# Mutating a helical minibinder against a Marispirochaeta coiled-coil protein

The site on this coiled coil domain-containing protein from Marispirochaeta is a long helical surface where hydrophobic side chains lie among lysines, arginines and acids. A binder has to cover the nonpolar patches without stranding the charges beside them.

Target sequence: MKEEDKEKLKSNINSTIDKVDAKLEELKARRKELSGEIRRQIDTRIAELEKKRKELVAQSSEFGKSAGEAARDLSEGLKSALKDLEAGVSAAWKEFRKH

Starting binder, 94 residues: GLSADELIFIYHANFDAAFELIDEIEAEADEEKKEVDYEALDAAYDAFSAIIDEAEKNGETYEELLAKMKEAAEEMAKEYGDIFMKFFEKFKNQ

Backbone model:
């Protein structure tokens, strides 16, 4: 994998992390007004998403240190982790908006 | 086809466009004292996500992906109004 391609990928991952952080912070602030059970369900979702975020950051760090075919394999894992994190954030907001 | 870095950008563009559009529509709805059509917003995000997933699976080019998203937006505008076209424009401008 070319260094230019790795740099673009890391930039895109950082942009995703920033947007996810903003949306999780907003959800944390707004879920305080929900009832106990519903709030607990949203909190569980938030905790799972923060774990996925940490995993994405760790995978991004490992990717930055990699080269060649290992870098290509790690980039596929990064793509999967990003999709999963973004889908999860969207689903958490859908759940919040139902209440 | 699309590389991993291109797909990462594309999935982020879809995610970012969705939330930017939600913020914009919420502001307009508050100004006009109207309800937000969250069903239409959610449908647009899910539809574009599925199109991106198919492009990845089928090895489609970015041009093929954009054409499918535009066609879907035009078709869905018949049921959901212009929200799909607004979403597509925001995605494209990422």
């Amino acid at each position: 994998m070319k260094e230019e391609d790795k740099e673009k990928l890391k930039s895109n991952i950082n942009s995703t992390i920033d947007k996810v952080d903003a949306k999780l912070e907003e959800l944390k602030a707004r879920r305080k007004e929900l009832s106990g059970e519903i709030r607990r369900q949203i909190d569980t979702r938030i905790a799972e998403l923060e774990k996925k975020r940490k995993e994405l950051v760790a995978q991004s760090s490992e990717f930055g240190k990699s080269a060649g075919e290992a870098a290509r394999d790690l980039s596929e894992g990064l793509k999967s982790a990003l999709k999963d994190l973004e889908a999860g954030v969207s689903a958490a907001w859908k759940e919040f908006r139902k209440h | 086809g699309l590389s991993a870095d291109e797909l990462i950008f594309i999935y982020h563009a879809n995610f970012d466009a969705a939330f930017e559009l939600i913020d914009e529509i919420e502001a307009e709805a508050d100004e006009e004292k109207k309800e937000v059509d969250y069903e239409a917003l959610d449908a647009a995000y899910d539809a574009f996500s599925a199109i991106i997933d198919e492009a990845e699976k089928n090895g489609e080019t970015y041009e093929e992906l954009l054409a499918k998203m535009k066609e879907a937006a035009e078709e869905m505008a018949k049921e959901y109004g212009d929200i799909f076209m607004k979403f597509f424009e925001k995605f494209k401008n990422q």

All structures here are predicted, and every binding outcome is computed from them rather than measured. The binder meets the target with helices 1 and 2. Each variant mutates the incumbent, the best design up to that point, and is compared with it.

## A4->S

Binder A4, early in helix 1, rests against target S75. The predicted consequence of A4->S is much weaker binding, and the starting design stays. The serine lies against target K79 instead. It may cost some helix stability or be awkward to bury, though the contacts do not explain so large a loss.

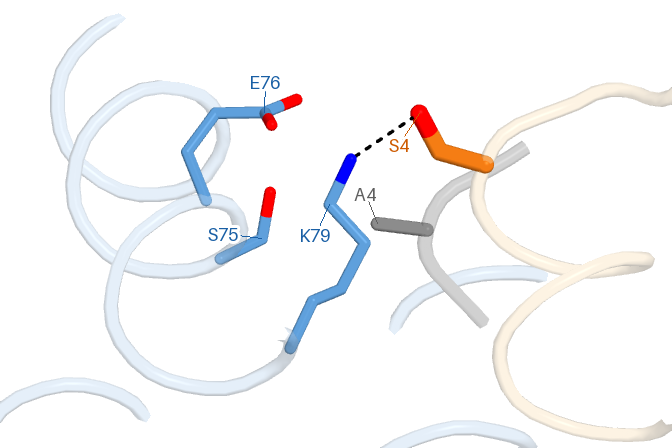
A4->S near target S75, E76 and K79, with the old side chain gray, the new one orange and target residues blue. The close-ups each come from a single predicted structure, whose polar contacts are dashed; the text follows the consensus of the predictions, so the two can differ.

## D42->N

In helix 2, D42 touches target K94 and forms a salt bridge with R97. With D42->N, the modelled interface ranks far below the incumbent's. The binder adopts another pose, where N42 touches target L34 and S35 and hydrogen-bonds to the side chain and backbone of S35. Asparagine has nearly the same shape but no charge, so the salt bridge probably helps fix the original placement.

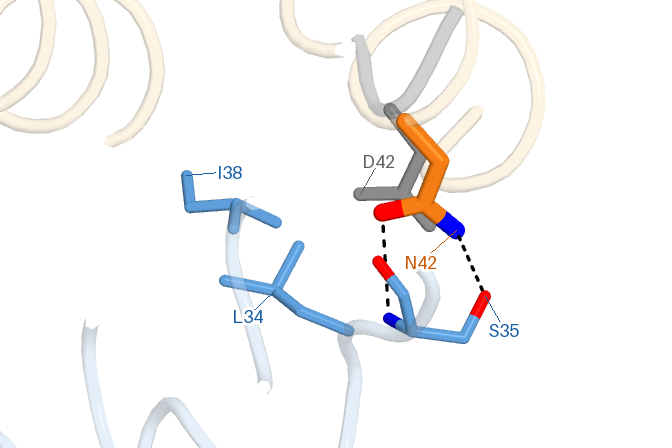
D42->N near target L34, S35 and I38, with the old binder laid onto the new pose.

## Y11->R

Y11 in helix 1 lies against target K83. The Y11->R substitution sharply reduces predicted affinity. No reliable binding arrangement emerges, so there are no new contacts to interpret. A positive charge next to the lysine is a plausible cause.

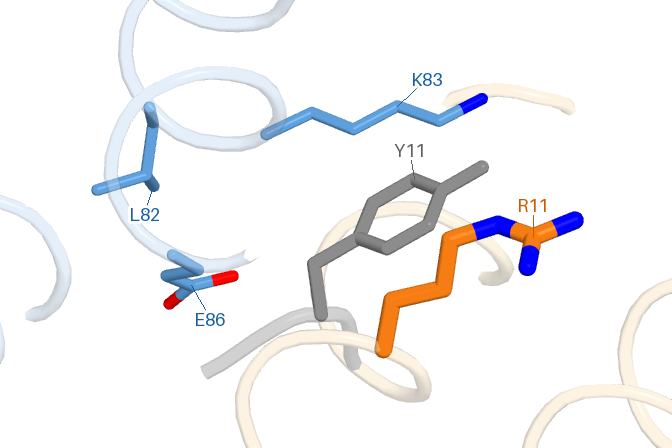
Y11->R near target L82, K83 and E86.

## E56->Y

E56 in helix 2 leans on target K79 and forms salt bridges with both K79 and K83. The computed consequence of E56->Y is greatly weakened binding. The complex has no dependable placement. Tyrosine could cover a lysine's hydrocarbon chain, but it cannot balance two positive charges, which is likely what this spot needs.

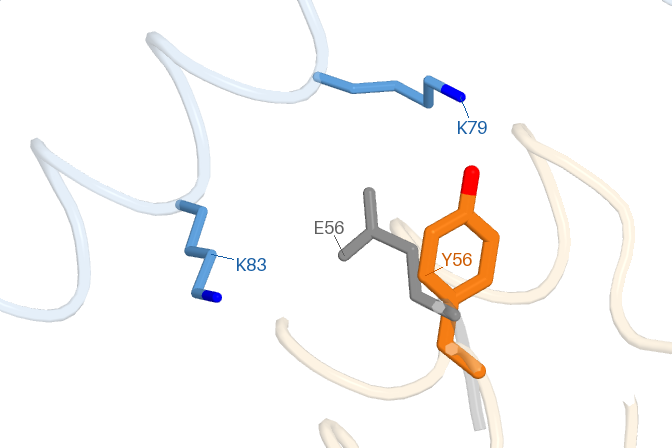
E56->Y near target K79 and K83.

## D5->E

Binder D5, in helix 1, touches target L9. The predicted interface of D5->E ranks above the starting design's, making this variant the incumbent. E5 keeps the L9 contact, although it sits near the like charge of target D5, and binder H12 loses some packing against target T16. Glutamate's extra methylene and greater helix propensity may help, but the contacts show no clear gain.

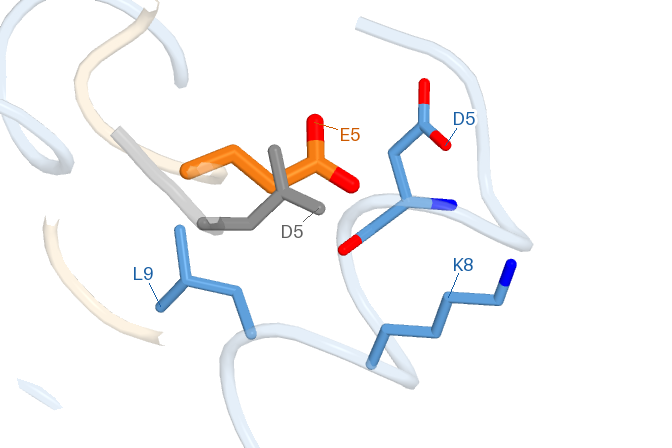
Binder D5->E near target D5, K8 and L9.

## F15->Q

F15, midway along helix 1, is surrounded by target T16, K19, V20, E86 and V89. The F15->Q substitution cuts expected affinity heavily. The binder is no longer placed with any certainty. A polar amide is probably a poor replacement for a broad ring that covers two valines and spans both sides of the site.

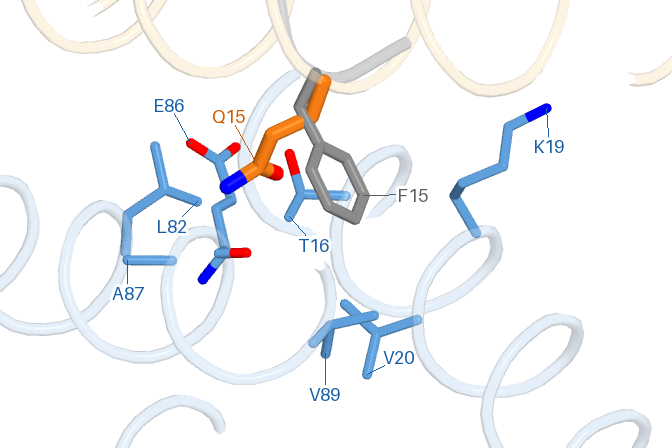
F15->Q near target T16, K19, V20, L82, E86, A87 and V89, with the variant laid onto the earlier design's pose.

## A4->P and E56->K

In the incumbent, A4 touches target S75 and E76, while E56 pairs with K79 and K83. Together, A4->P and E56->K bring much weaker predicted binding. No trustworthy pose results. Proline can disturb a helix, and the new lysine would face two others. Either could be responsible, and this variant cannot separate them.

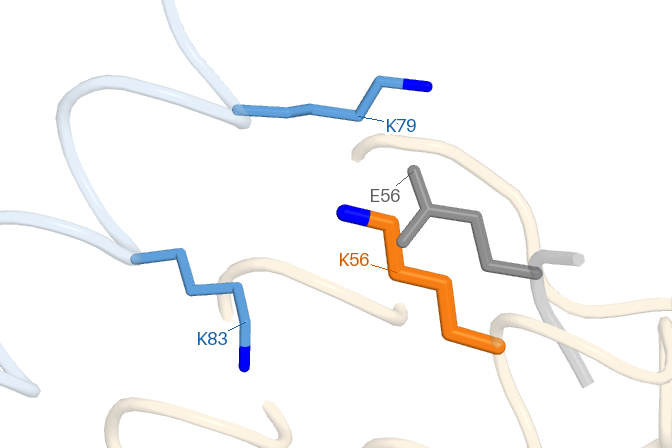
E56->K near target K79 and K83.

## A18->Y

A18 in helix 1 makes no consistent contact with the target. With A18->Y, the computed interface outranks the incumbent's, and the mutation is carried forward. Y18 lies against target S90 and hydrogen-bonds to R97. Binder Y11 gains a hydrogen bond to target K83 and binder I22 reaches R97, although binder D23 now sits near the like charge of target E26. The tyrosine seems to fill unused space while offering a polar tip to the arginine.

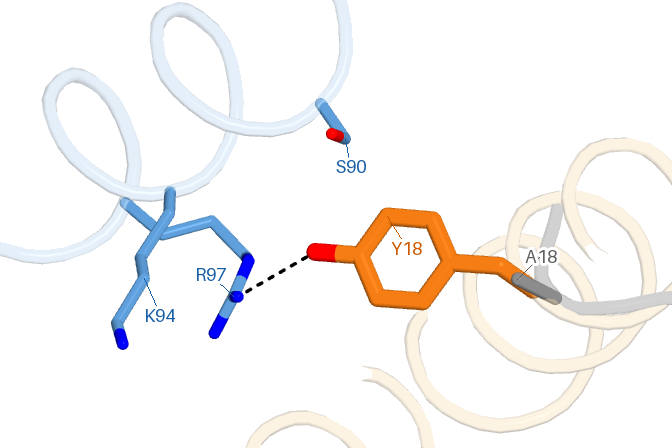
A18->Y near target S90, K94 and R97.

## I22->T

Further along helix 1, I22 rests on target W93 and R97. The I22->T substitution is roughly neutral for predicted affinity, and the incumbent stays. T22 has no lasting target contact, while binder Y45 gains a hydrogen bond to target S90. Either the isoleucine contributes little or the new bond offsets its loss.

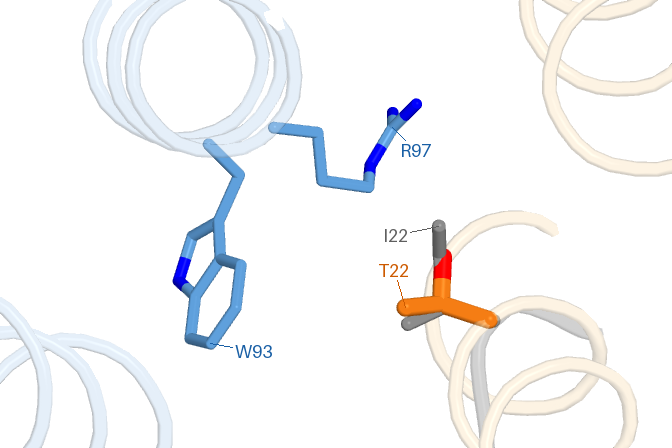
I22->T near target W93 and R97.

## Y11->M and E20->D

Y11 lies along target K83 and hydrogen-bonds to it, and E20, also in helix 1, only grazes target K19. The modelled consequence of Y11->M with E20->D is essentially preserved binding, so neither is adopted. M11 touches target L82 and K83, and D20 forms a salt bridge with K19. Binder I8 and F15 gain packing, but Y18 and I22 lose some, and binder E26 loses its salt bridge to target R30. These changes may cancel, leaving each mutation's share unknown.

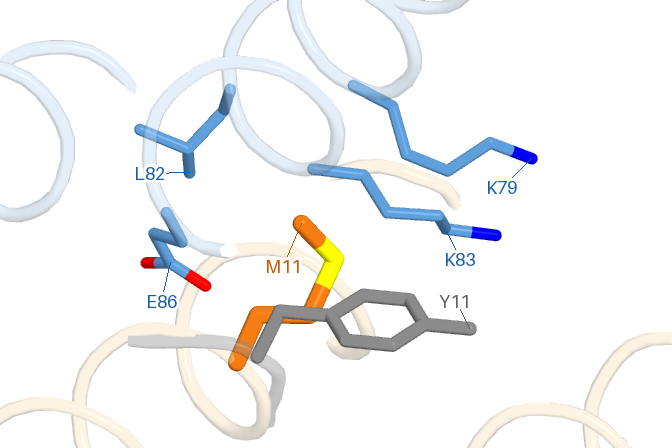
Y11->M near target K79, L82, K83 and E86.

## F15->M

The F15 ring here contacts target K19, V20, E86 and V89. The predicted interface of F15->M falls far short of the incumbent's. M15 touches target T16, L82, L85 and E86, leaving both valines. Neighbouring contacts shift too, and binder Y11 loses its hydrogen bond to K83. Since both glutamine and methionine fare badly, this position probably needs the ring's shape as well as its hydrophobicity.

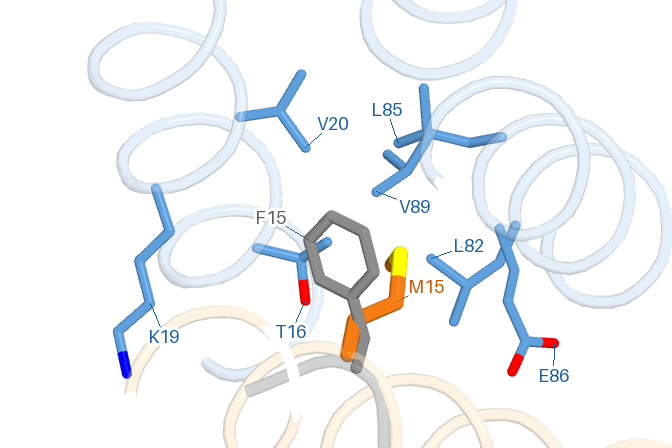
F15->M near target T16, K19, V20, L82, L85, E86 and V89.

## Y11->A and E26->K

Y11 contacts and hydrogen-bonds to target K83. Binder E26, in helix 1, forms a salt bridge with target R30 while sitting near target E26. The paired Y11->A and E26->K substitutions reduce predicted affinity. A11 only brushes target L82, K83 and E86, and K26 puts a positive charge beside R30. Lost packing and new repulsion are both plausible causes, and neither is isolated.

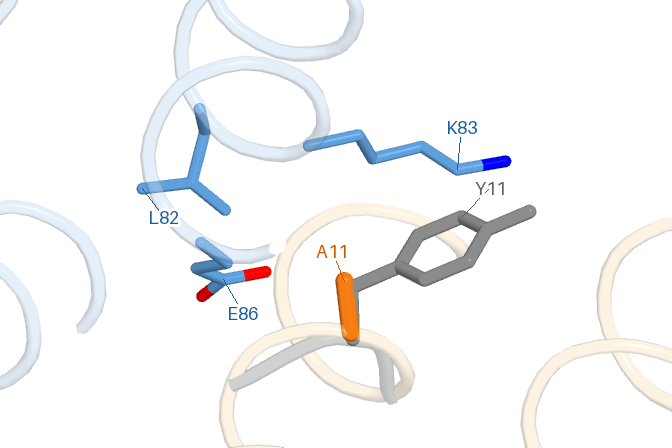
Y11->A near target L82, K83 and E86.

## H12->Y

H12 in helix 1 touches target S15 and hydrogen-bonds to T16. The expected consequence of H12->Y is weakened binding. Y12 lies against target N12 instead, and binder F9 loses its contact with that residue. Binder E5 picks up target M1 and S75, while E56 loses packing on K79. The larger ring appears unable to reproduce histidine's hydrogen bond and may displace its neighbours.

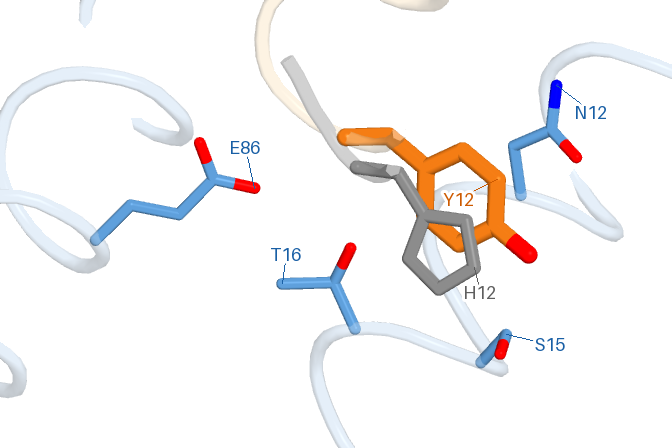
H12->Y near target N12, S15, T16 and E86.

## I8->T

I8 in helix 1 nestles among target L9, I13, L78 and K79. With I8->T, the computed interface ranks about level with the incumbent's, which is retained. T8 keeps only K79 of these but hydrogen-bonds to target N12, and binder E5 adds a backbone hydrogen bond to N12. Farther away, binder I22 and E26 lose their contacts with target R97 and R30. The polar bonds may compensate for the lost hydrophobic packing.

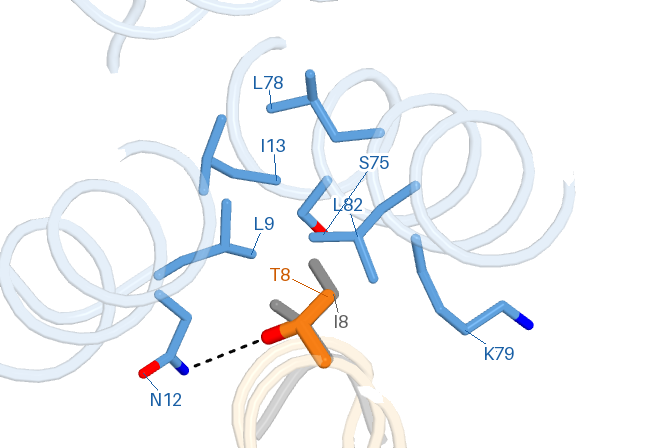
I8->T near target L9, N12, I13, S75, L78, K79 and L82.

## F9->A and I22->Q

In helix 1, F9 rests against target N12, and I22 against W93 and R97. The F9->A and I22->Q substitutions together enhance predicted affinity, and both enter the incumbent. A9 scarcely reaches N12, while Q22 keeps the W93 contact and hydrogen-bonds to R97. Binder D46 loses its salt bridge to target K94. Glutamine may suit the tryptophan and arginine pair, or removing a bulky ring from a polar spot may help. Neither mutation is tested alone.

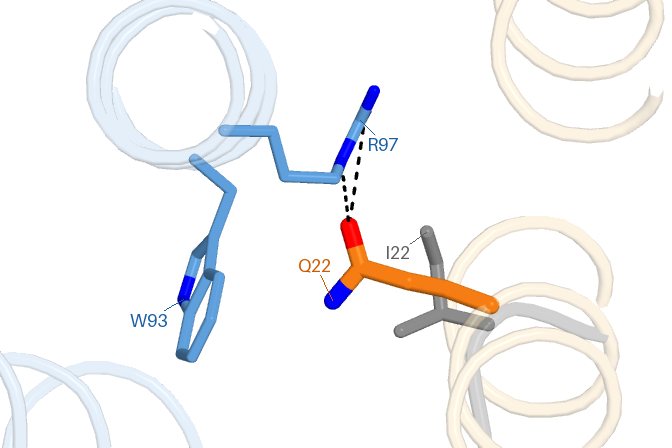
I22->Q near target W93 and R97.

## Y38->K

Y38 in helix 2 lies against target R97. The predicted consequence of Y38->K is weaker binding, and the incumbent stands. K38 also touches R97, and binder D46 regains its salt bridge to K94, but binder E26 loses its own to R30. Replacing a ring with a positive charge beside the arginine probably accounts for the decline.

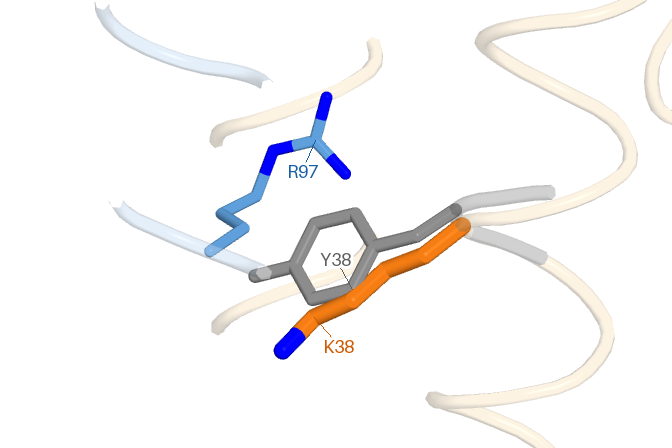
Y38->K near target R97.

## The resulting design

The best design overall carries D5->E, F9->A, A18->Y and I22->Q. It ranks far above the start in predicted binding, and its interface is modelled with confidence.

Final sequence: GLSAEELIAIYHANFDAYFELQDEIEAEADEEKKEVDYEALDAAYDAFSAIIDEAEKNGETYEELLAKMKEAAEEMAKEYGDIFMKFFEKFKNQ

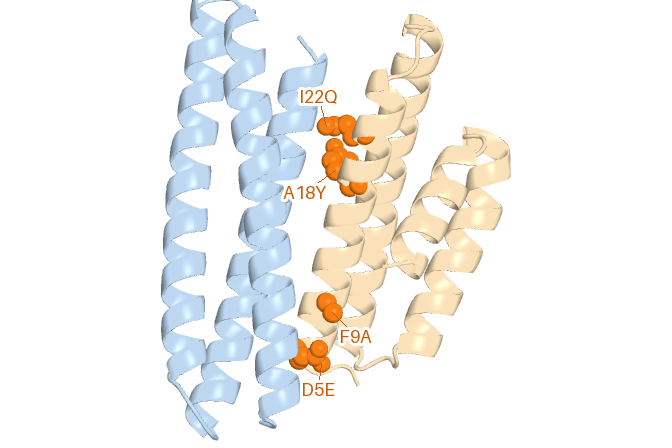
The whole final complex, with the target pale blue, the binder pale orange and the side chains that differ from the start as orange spheres.

## What this target wants

The predictions favor an aromatic centre on helix 1. Binder F15 covers target V20 and V89, and neither flexible replacement matches it. Binder F19, never varied, continues the patch to W93. Histidine at binder position 12 supplies a hydrogen bond to target T16, and tyrosine at 18 reaches S90 and R97.

Around that centre, the predictions favor acids facing the target's basic residues, especially binder D42 at R97 and E56 at K79 and K83. Binder D16, D23, E26 and D53 add further salt bridges. At the start of helix 1, alanine is preferred to serine at position 4, and glutamate to aspartate at 5. Alanine at 9 and glutamine at 22 are supported only as a pair.

Binder positions 8 and 22 each tolerate threonine, and 11 accepts methionine, at least alongside E20->D. The changes to avoid are removing the ring at 15, enlarging 12 to tyrosine, neutralizing 42 or 56, and placing positive charge beside target K83 or R97.